Side-chain replacements in a nanobody against a Bacillus RmlD-like protein

The target is an RmlD-like substrate binding domain-containing protein from Bacillus.

Target sequence: MKKLLILGASGLIGKALAEQVREDFKIYATYHSAVNRTVSERDIQLDVGDPGAAGSLISSIRPDITVSCLRGDFSAQLKFHQELAEAMKDGNSMLYYFSTANVFDGDFSKHHNENDMPQSQTDYGRFKIRCESMLQGVLGERAAIIRIPAIWGKKSQRLSHLKDALQKKEGMEAYTNLACNHLTDVQLARAVSYMMENRLKGIFHLGTKDMLSQFAFAARLAERLPGNQESIRPVIFEDEHNSYHFGLESIRQDIPPHLVFSHDDMIEELLK

Starting nanobody, numbered sequentially along the chain: EVQLVESGGGLVQAGGSLRLSCVASGIDFDSLVLAWYRQPPGNERDWVATIFVVRTSYADSVKGRFTVSRDNAKNTLYLQMNSLEPEDTATYYCWDNDNFIWGQGTLVTVSS

Computed backbone of the complex, before any changes:
Amino acid sequence: MKKLLILGASGLIGKALAEQVREDFKIYATYHSAVNRTVSERDIQLDVGDPGAAGSLISSIRPDITVSCLRGDFSAQLKFHQELAEAMKDGNSMLYYFSTANVFDGDFSKHHNENDMPQSQTDYGRFKIRCESMLQGVLGERAAIIRIPAIWGKKSQRLSHLKDALQKKEGMEAYTNLACNHLTDVQLARAVSYMMENRLKGIFHLGTKDMLSQFAFAARLAERLPGNQESIRPVIFEDEHNSYHFGLESIRQDIPPHLVFSHDDMIEELLK
Amino acid sequence: EVQLVESGGGLVQAGGSLRLSCVASGIDFDSLVLAWYRQPPGNERDWVATIFVVRTSYADSVKGRFTVSRDNAKNTLYLQMNSLEPEDTATYYCWDNDNFIWGQGTLVTVSS
């Protein structure tokens, strides 16, 4: 049975991935806080700030696949991932690194595909671009980059806050002219499982194949939920005469059609 | 879990200044779409300012007098309010558009 190391396994994505592949891998999972988080029987406490921690994990576990879902201090993460890549450099294992739609937050004139050049005006987006470039520089094709939009889950804060807003007078605001795509934690985990099983390489944009404005997406969720749909108030982002695009398009043809989801598929999965 | 806590409200005389703060707990703070709204007594909540990435925008009624900014190291959103007028009296709320969260609000009273 192949060994899978999940870095930062206590979050929404890490838990969904571990559950998706629990019968396929010997899972080693890291967490930062010791509080009641068991993704596997091989949970490992990790402080990304500890020098040599990345090398120690790789040398002791010798994973066939590593997936990084880490969060936290950008400088500490950059150093950790550099150590991780150096420790993996002379081996044959794959790294799947979660990146973000924010690598394109310097250009809202269009949605972006995997061939578009990243450009970011935030520390977060620039940090992710630096990690992408460094990992591919050290590991080449063995570093696969997975860019994602906002990920939703049945237990996600986003869903619980939307449900609360529908029940309360204060409600919520949603932009009519800012569009993106979405994906559930479960659907993301299915796609990533396929990519790991088939050792797919390169840059991946994982999200629904269609785009919705923030308002349209929230309204469609509200149609399926109890509460007052008028609690979702339409608002304009910046300039009413402009449309703003923050979606991840994909031009890849090696993901099978049953793992390319529409918003209809995403909403059904989220609310079933 | 993201939480928003406003502070800095109070009583100020017309022509004065205040700076409001909103502390957010989140690891990707500077990638959030964050906004200030205000609710005058007995009235509906009005948009004041938005910040996303380096882009800022303002309601016409506050343009030139208010400045939205953020300190990513402190996970804090600011609203600098200058040349305050009695019609600026309201409860001010910060809003996280990505996680759909309102703060608790902080009251600003501008006396003539």

All structures and binding effects here are computed rather than measured, so they may be mistaken.

Bottom line on p.Val53Leu: poorer predicted binding. The binder's Val53, in CDR2, rests against the target's loop residues Asp105, Phe108, Gln121 and Thr122. Leucine is also hydrophobic but reaches farther, so crowding is plausible, though the mutant has no reliable pose to confirm it.

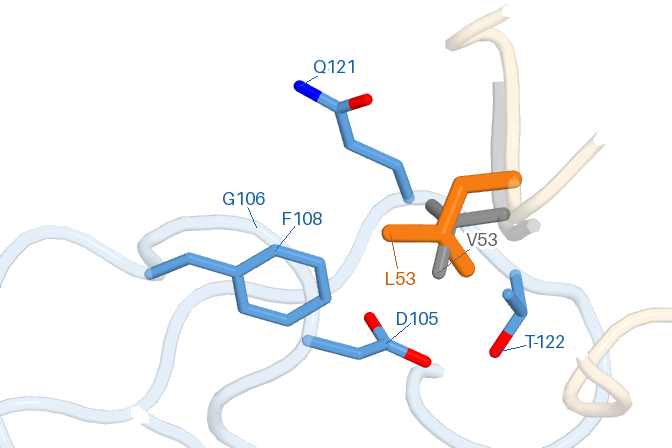
p.Val53Leu near the target's Asp105, Phe108 and Gln121, with the old side chain gray, the new one orange and target residues blue. Each close-up shows one of several predicted models, with close polar atoms joined by dashes; a bond that most other predictions lack is treated as absent in the text.

In this model, p.Val53Thr appears to leave the binder worse at binding the target. Threonine keeps valine's shape but trades a methyl for a hydroxyl. The pose becomes uncertain even without added bulk, suggesting that polarity is unwelcome beside the target's Phe108.

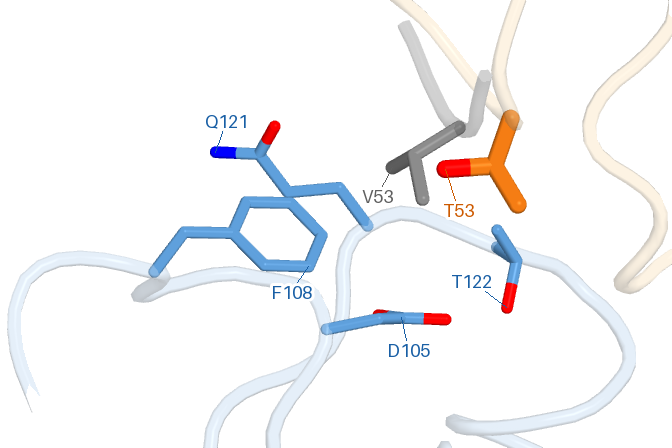
p.Val53Thr overlaid on the earlier pose, near the target's Asp105, Phe108 and Thr122.

Note on p.Ile27Val + p.Val53Arg: predicted binding goes down. The first replacement shortens a CDR1 side chain lying against the target's Arg71, and the second brings a long, charged group to the patch around Phe108. No dependable pose emerges, and either could be responsible.

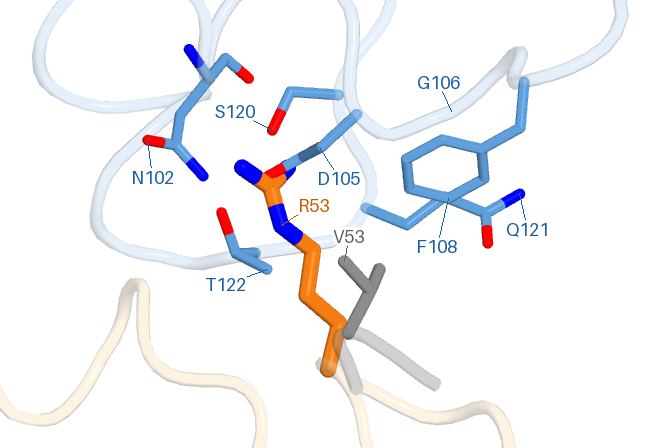
p.Val53Arg overlaid on the earlier pose, near the target's Asp105, Phe108 and Gln121.

Swapped into the working design, p.Ile27Leu + p.Phe52Tyr impairs modelled binding. Leucine moves the branch point of the side chain touching the target's Arg71. Tyrosine adds a hydroxyl where CDR2's Phe52 meets the target's Phe108, Phe237 and Phe246. Burying it there could be costly, but the pose is unresolved and the two effects cannot be separated.

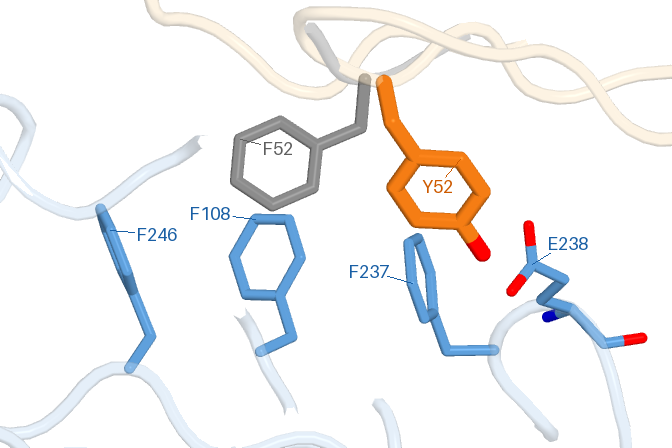
p.Phe52Tyr overlaid on the earlier pose, among the target's Phe108, Phe237 and Phe246.

Bottom line on p.Phe52Leu + p.Phe100Tyr: weaker binding is predicted. Position 52 loses its ring, while CDR3's Phe100, which leans on the target's Trp152 and Met172, gains a hydroxyl. The mutant cannot be placed with confidence, and the pairing leaves each replacement's share unknown.

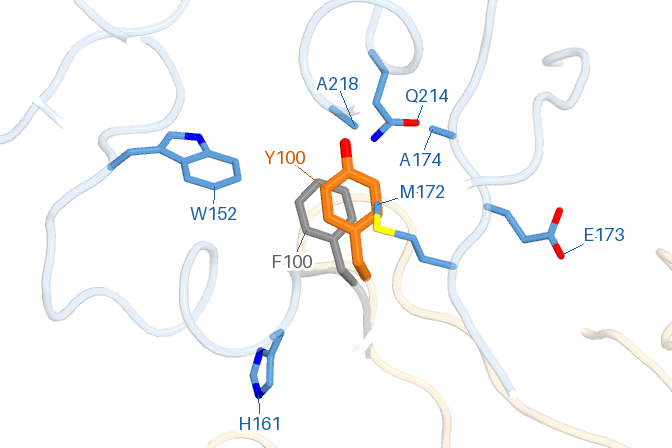
p.Phe100Tyr overlaid on the earlier pose, near the target's Trp152, His161 and Met172.

In this model, p.Phe52Ile alone appears to make the binder worse at binding, again with an uncertain pose. Isoleucine is hydrophobic but lacks a flat ring to lay against the target's phenylalanines. I infer that this site needs aromatic shape as well as greasiness.

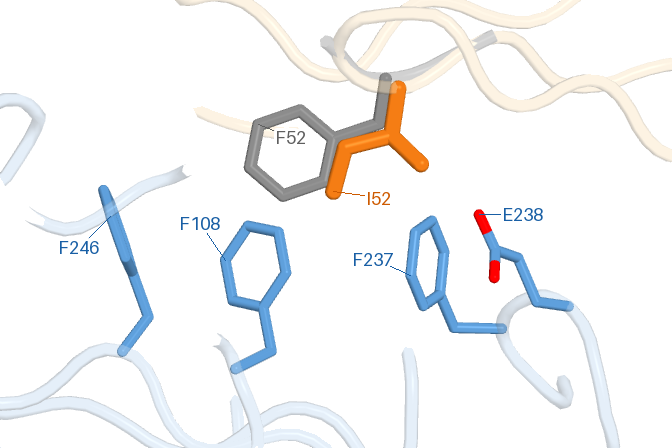
p.Phe52Ile beside the target's Phe108, Phe237 and Phe246.

Note on p.Asp28Asn + p.Asp30Gln: computed binding drops. In CDR1, Asp28 touches the target's Tyr124, while Asp30 hydrogen bonds to the backbone of the target's Asp123 and Tyr124, close to Asp123's like charge. Amides should ease that repulsion, but longer, neutral glutamine may suit those bonds less well. Without a trustworthy pose, the cause stays open.

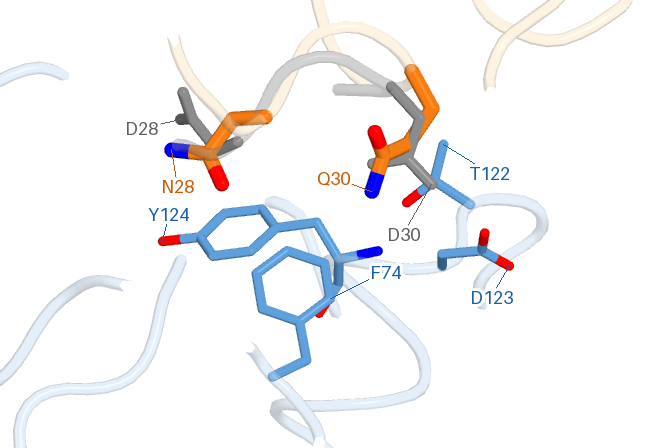
p.Asp28Asn + p.Asp30Gln near the target's Thr122, Asp123 and Tyr124.

Swapped into the working design, p.Asp28Ile greatly boosts predicted binding. Unlike the aspartate against the target's Tyr124, isoleucine makes no lasting contact, so the benefit looks indirect. The binder's Asp30 gives up Thr122 and the Asp123 backbone, escapes the like charge, forms a salt bridge with Arg71 and packs against Tyr124. The binder's Leu32 also reaches the target's Phe246. CDR1 seems to settle differently, and Ile28 is carried forward.

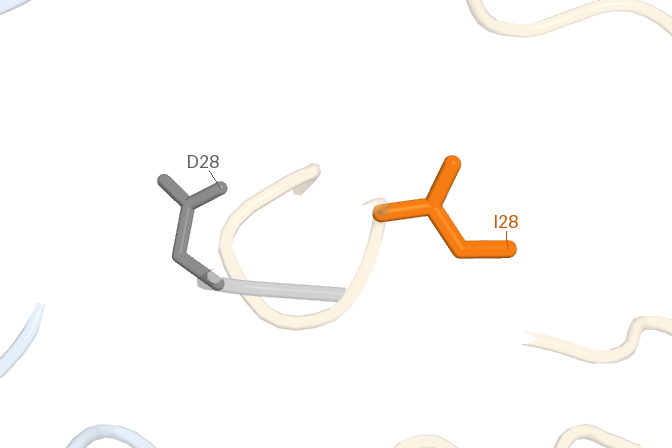
p.Asp28Ile with the old binder overlaid on the new pose and no target residue near enough to draw.

Bottom line on p.Phe100Arg: much poorer predicted binding. Phe100 packs against the target's Trp152 and Met172 while its backbone hydrogen bonds to His161. The mutant has no credible pose, probably because a flexible, charged side chain is a poor substitute in these hydrophobic surroundings.

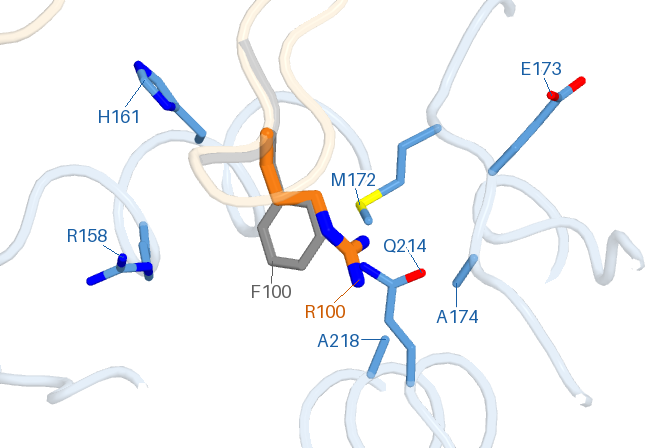
p.Phe100Arg overlaid on the earlier pose, near the target's Arg158, His161 and Met172.

In this model, p.Arg55Leu appears to leave the binder worse at binding. CDR2's Arg55 touches the target's Phe237, forms a salt bridge with Glu238 and hydrogen bonds to Tyr244. Leucine packs against both rings but can make neither polar interaction. That loss probably matters most, although contacts also come and go elsewhere.

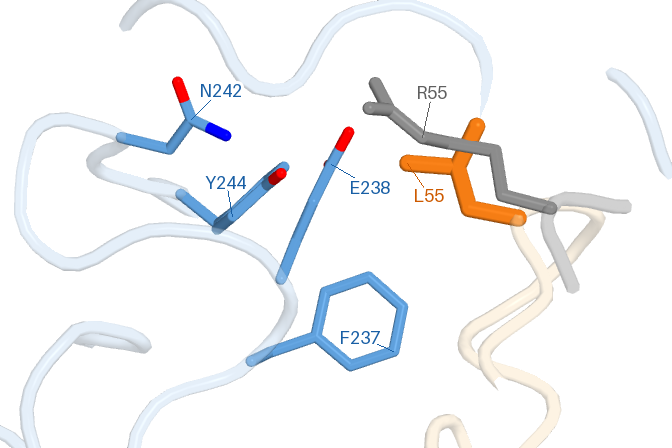
p.Arg55Leu near the target's Phe237, Glu238 and Tyr244.

Note on p.Phe100Trp: predicted binding stays about where it is. The larger ring keeps the existing contacts and extends to the target's helical residues Leu162, Gln214 and Ala218, so there is room here. Meanwhile the binder's Asp30 loses its salt bridge to Arg71, possibly offsetting the extra packing. The working design keeps Phe100.

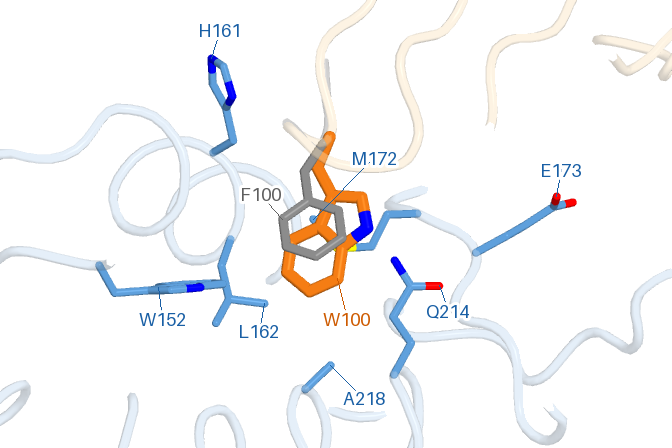
p.Phe100Trp among the target's Trp152, Leu162, Met172, Gln214 and Ala218.

Swapped into the working design, p.Val54Ser + p.Asn97Val severely impairs modelled binding. In CDR2, serine only grazes the target's Gln121, where valine packed. In CDR3, Val97 still touches the target's Tyr175 but loses both the side-chain and backbone hydrogen bonds that Asn97 made to Gln214. The binder's Asp30 and Asp98 also lose their links to Arg71 and Arg158, respectively. New contacts elsewhere apparently fail to compensate, and neither replacement can be blamed alone.

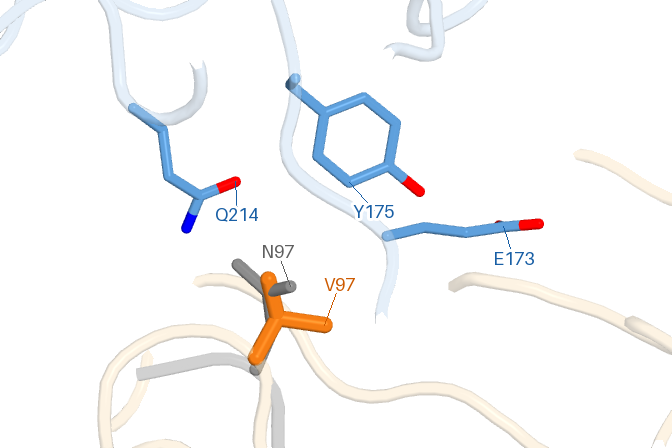
p.Asn97Val near the target's Glu173, Tyr175 and Gln214.

Bottom line on p.Phe29Tyr: improved predicted binding. This CDR1 ring already sits against the target's helical residues Phe74 and Tyr124. Tyrosine preserves that packing, touches Gly72 and hydrogen bonds to its backbone, while the binder's Phe52 picks up Leu178. The hydroxyl likely pays off because it finds a partner without displacing the ring. Tyr29 joins the working design.

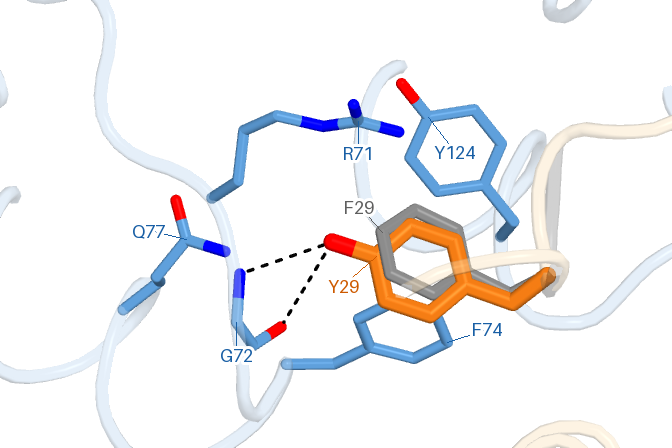
p.Phe29Tyr beside the target's Gly72, Phe74 and Tyr124.

In this model, p.Leu32Glu + p.Asp98Trp appears to leave the binder far worse at binding. CDR1's Leu32 packs against the target's Phe108 and Phe246, whereas glutamate finds no steady partner. In CDR3, Trp98 keeps the backbone bond to Arg158 and adds packing with Leu178 and Phe246. The binder's Ile27 loses Arg71, and Asp30 slips back toward the like charge of the target's Asp123. A charge facing aromatic rings is a likely liability, but tryptophan's bulk could contribute too.

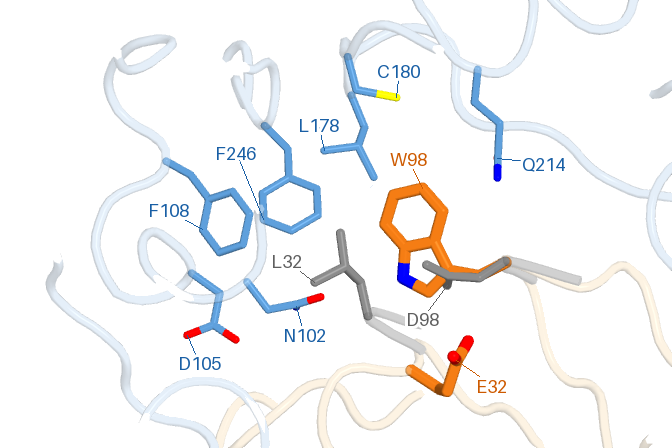
p.Leu32Glu + p.Asp98Trp near the target's Phe108, Leu178 and Phe246.

Note on p.Phe52Tyr + p.Ser57Val: predicted binding falls sharply. Phe52 contacts the target's Phe108, Leu178, Phe237 and Tyr244, but tyrosine retains only Phe237. Valine loses the contact that CDR2's Ser57 has with Phe237, and the whole pose shifts. Both mutants containing Tyr52 fare worse, which casts suspicion on its hydroxyl, though neither isolates it.

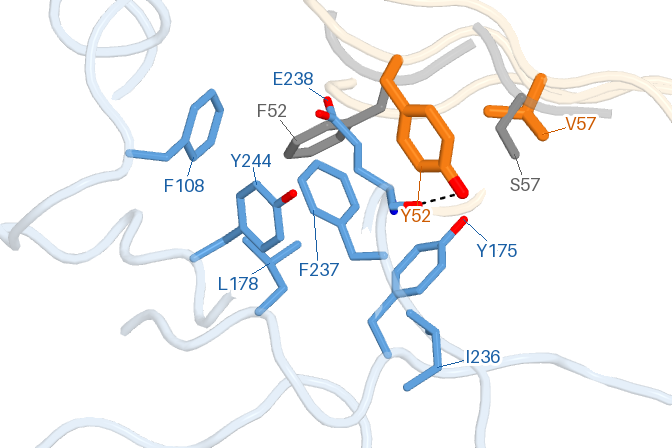
p.Phe52Tyr + p.Ser57Val near the target's Phe108, Leu178, Phe237 and Tyr244.

Swapped into the working design, p.Tyr29Val weakens computed binding. Valine still touches the target's Phe74 but loses Tyr124 and Gly72, hydrogen bond included. The binder's framework Asn72 also loses its bond to the target's Asp123. A short side chain apparently cannot span this site.

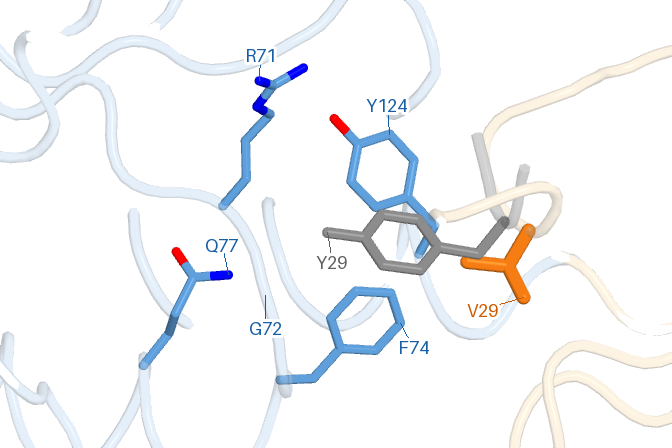
p.Tyr29Val near the target's Gly72, Phe74 and Tyr124.

Bottom line on p.Val53Ala + p.Phe100Tyr: better predicted binding. Alanine keeps the target's Phe108 but lets go of Asp105, and the binder's neighboring Val54 gains Thr122. Tyr100 retains Trp152, Met172 and the backbone bond to His161, and adds Leu162. Easier seating of CDR2, fuller packing by CDR3 or both could explain the gain. Tyr100 fared worse alongside Leu52, so its effect alone remains unknown. Both replacements are kept.

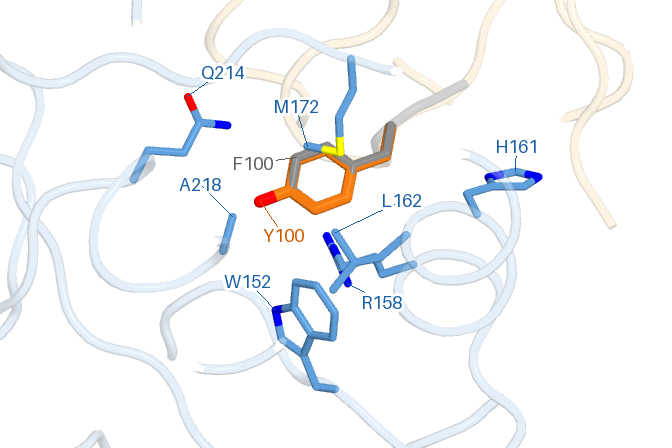
p.Phe100Tyr among the target's Trp152, His161, Leu162 and Met172.

The best design overall carries p.Asp28Ile + p.Phe29Tyr + p.Val53Ala + p.Phe100Tyr. It is predicted to bind far better than the starting nanobody, with a confidently modelled interface.

Final sequence: EVQLVESGGGLVQAGGSLRLSCVASGIIYDSLVLAWYRQPPGNERDWVATIFAVRTSYADSVKGRFTVSRDNAKNTLYLQMNSLEPEDTATYYCWDNDNYIWGQGTLVTVSS

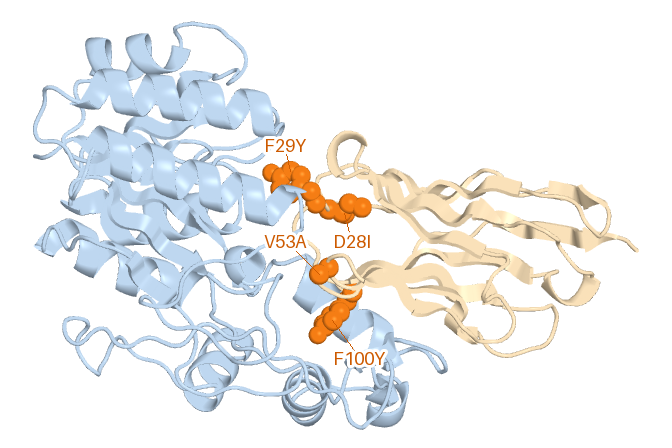
The final complex, with the target pale blue, the binder pale orange and side chains that differ from the start shown as orange spheres.

For this target, the predictions favor aromatic rings at binder positions 29, 52 and 100. Tyrosine suits 29, where it meets the target's Phe74, Tyr124 and Gly72 backbone. Phenylalanine suits 52, among the target's Phe108, Leu178, Phe237 and Tyr244. Position 100, against the target's Trp152 and Met172, accommodates phenylalanine, tryptophan or, at least alongside Ala53, tyrosine.

Around those rings, the models prefer a small nonpolar side chain at 53, isoleucine over aspartate at 28, and arginine at 55 to pair with the target's Glu238. Leu32 against the target's aromatic patch, Asp30 paired with Arg71 and Asn97 bonded to Gln214 also look worth keeping, though they were only changed in pairs. The predictions argue against charge at 100, bulk or polarity at 53, losing the ring at 29 or 52, and trading well-matched polar contacts for hydrophobic packing.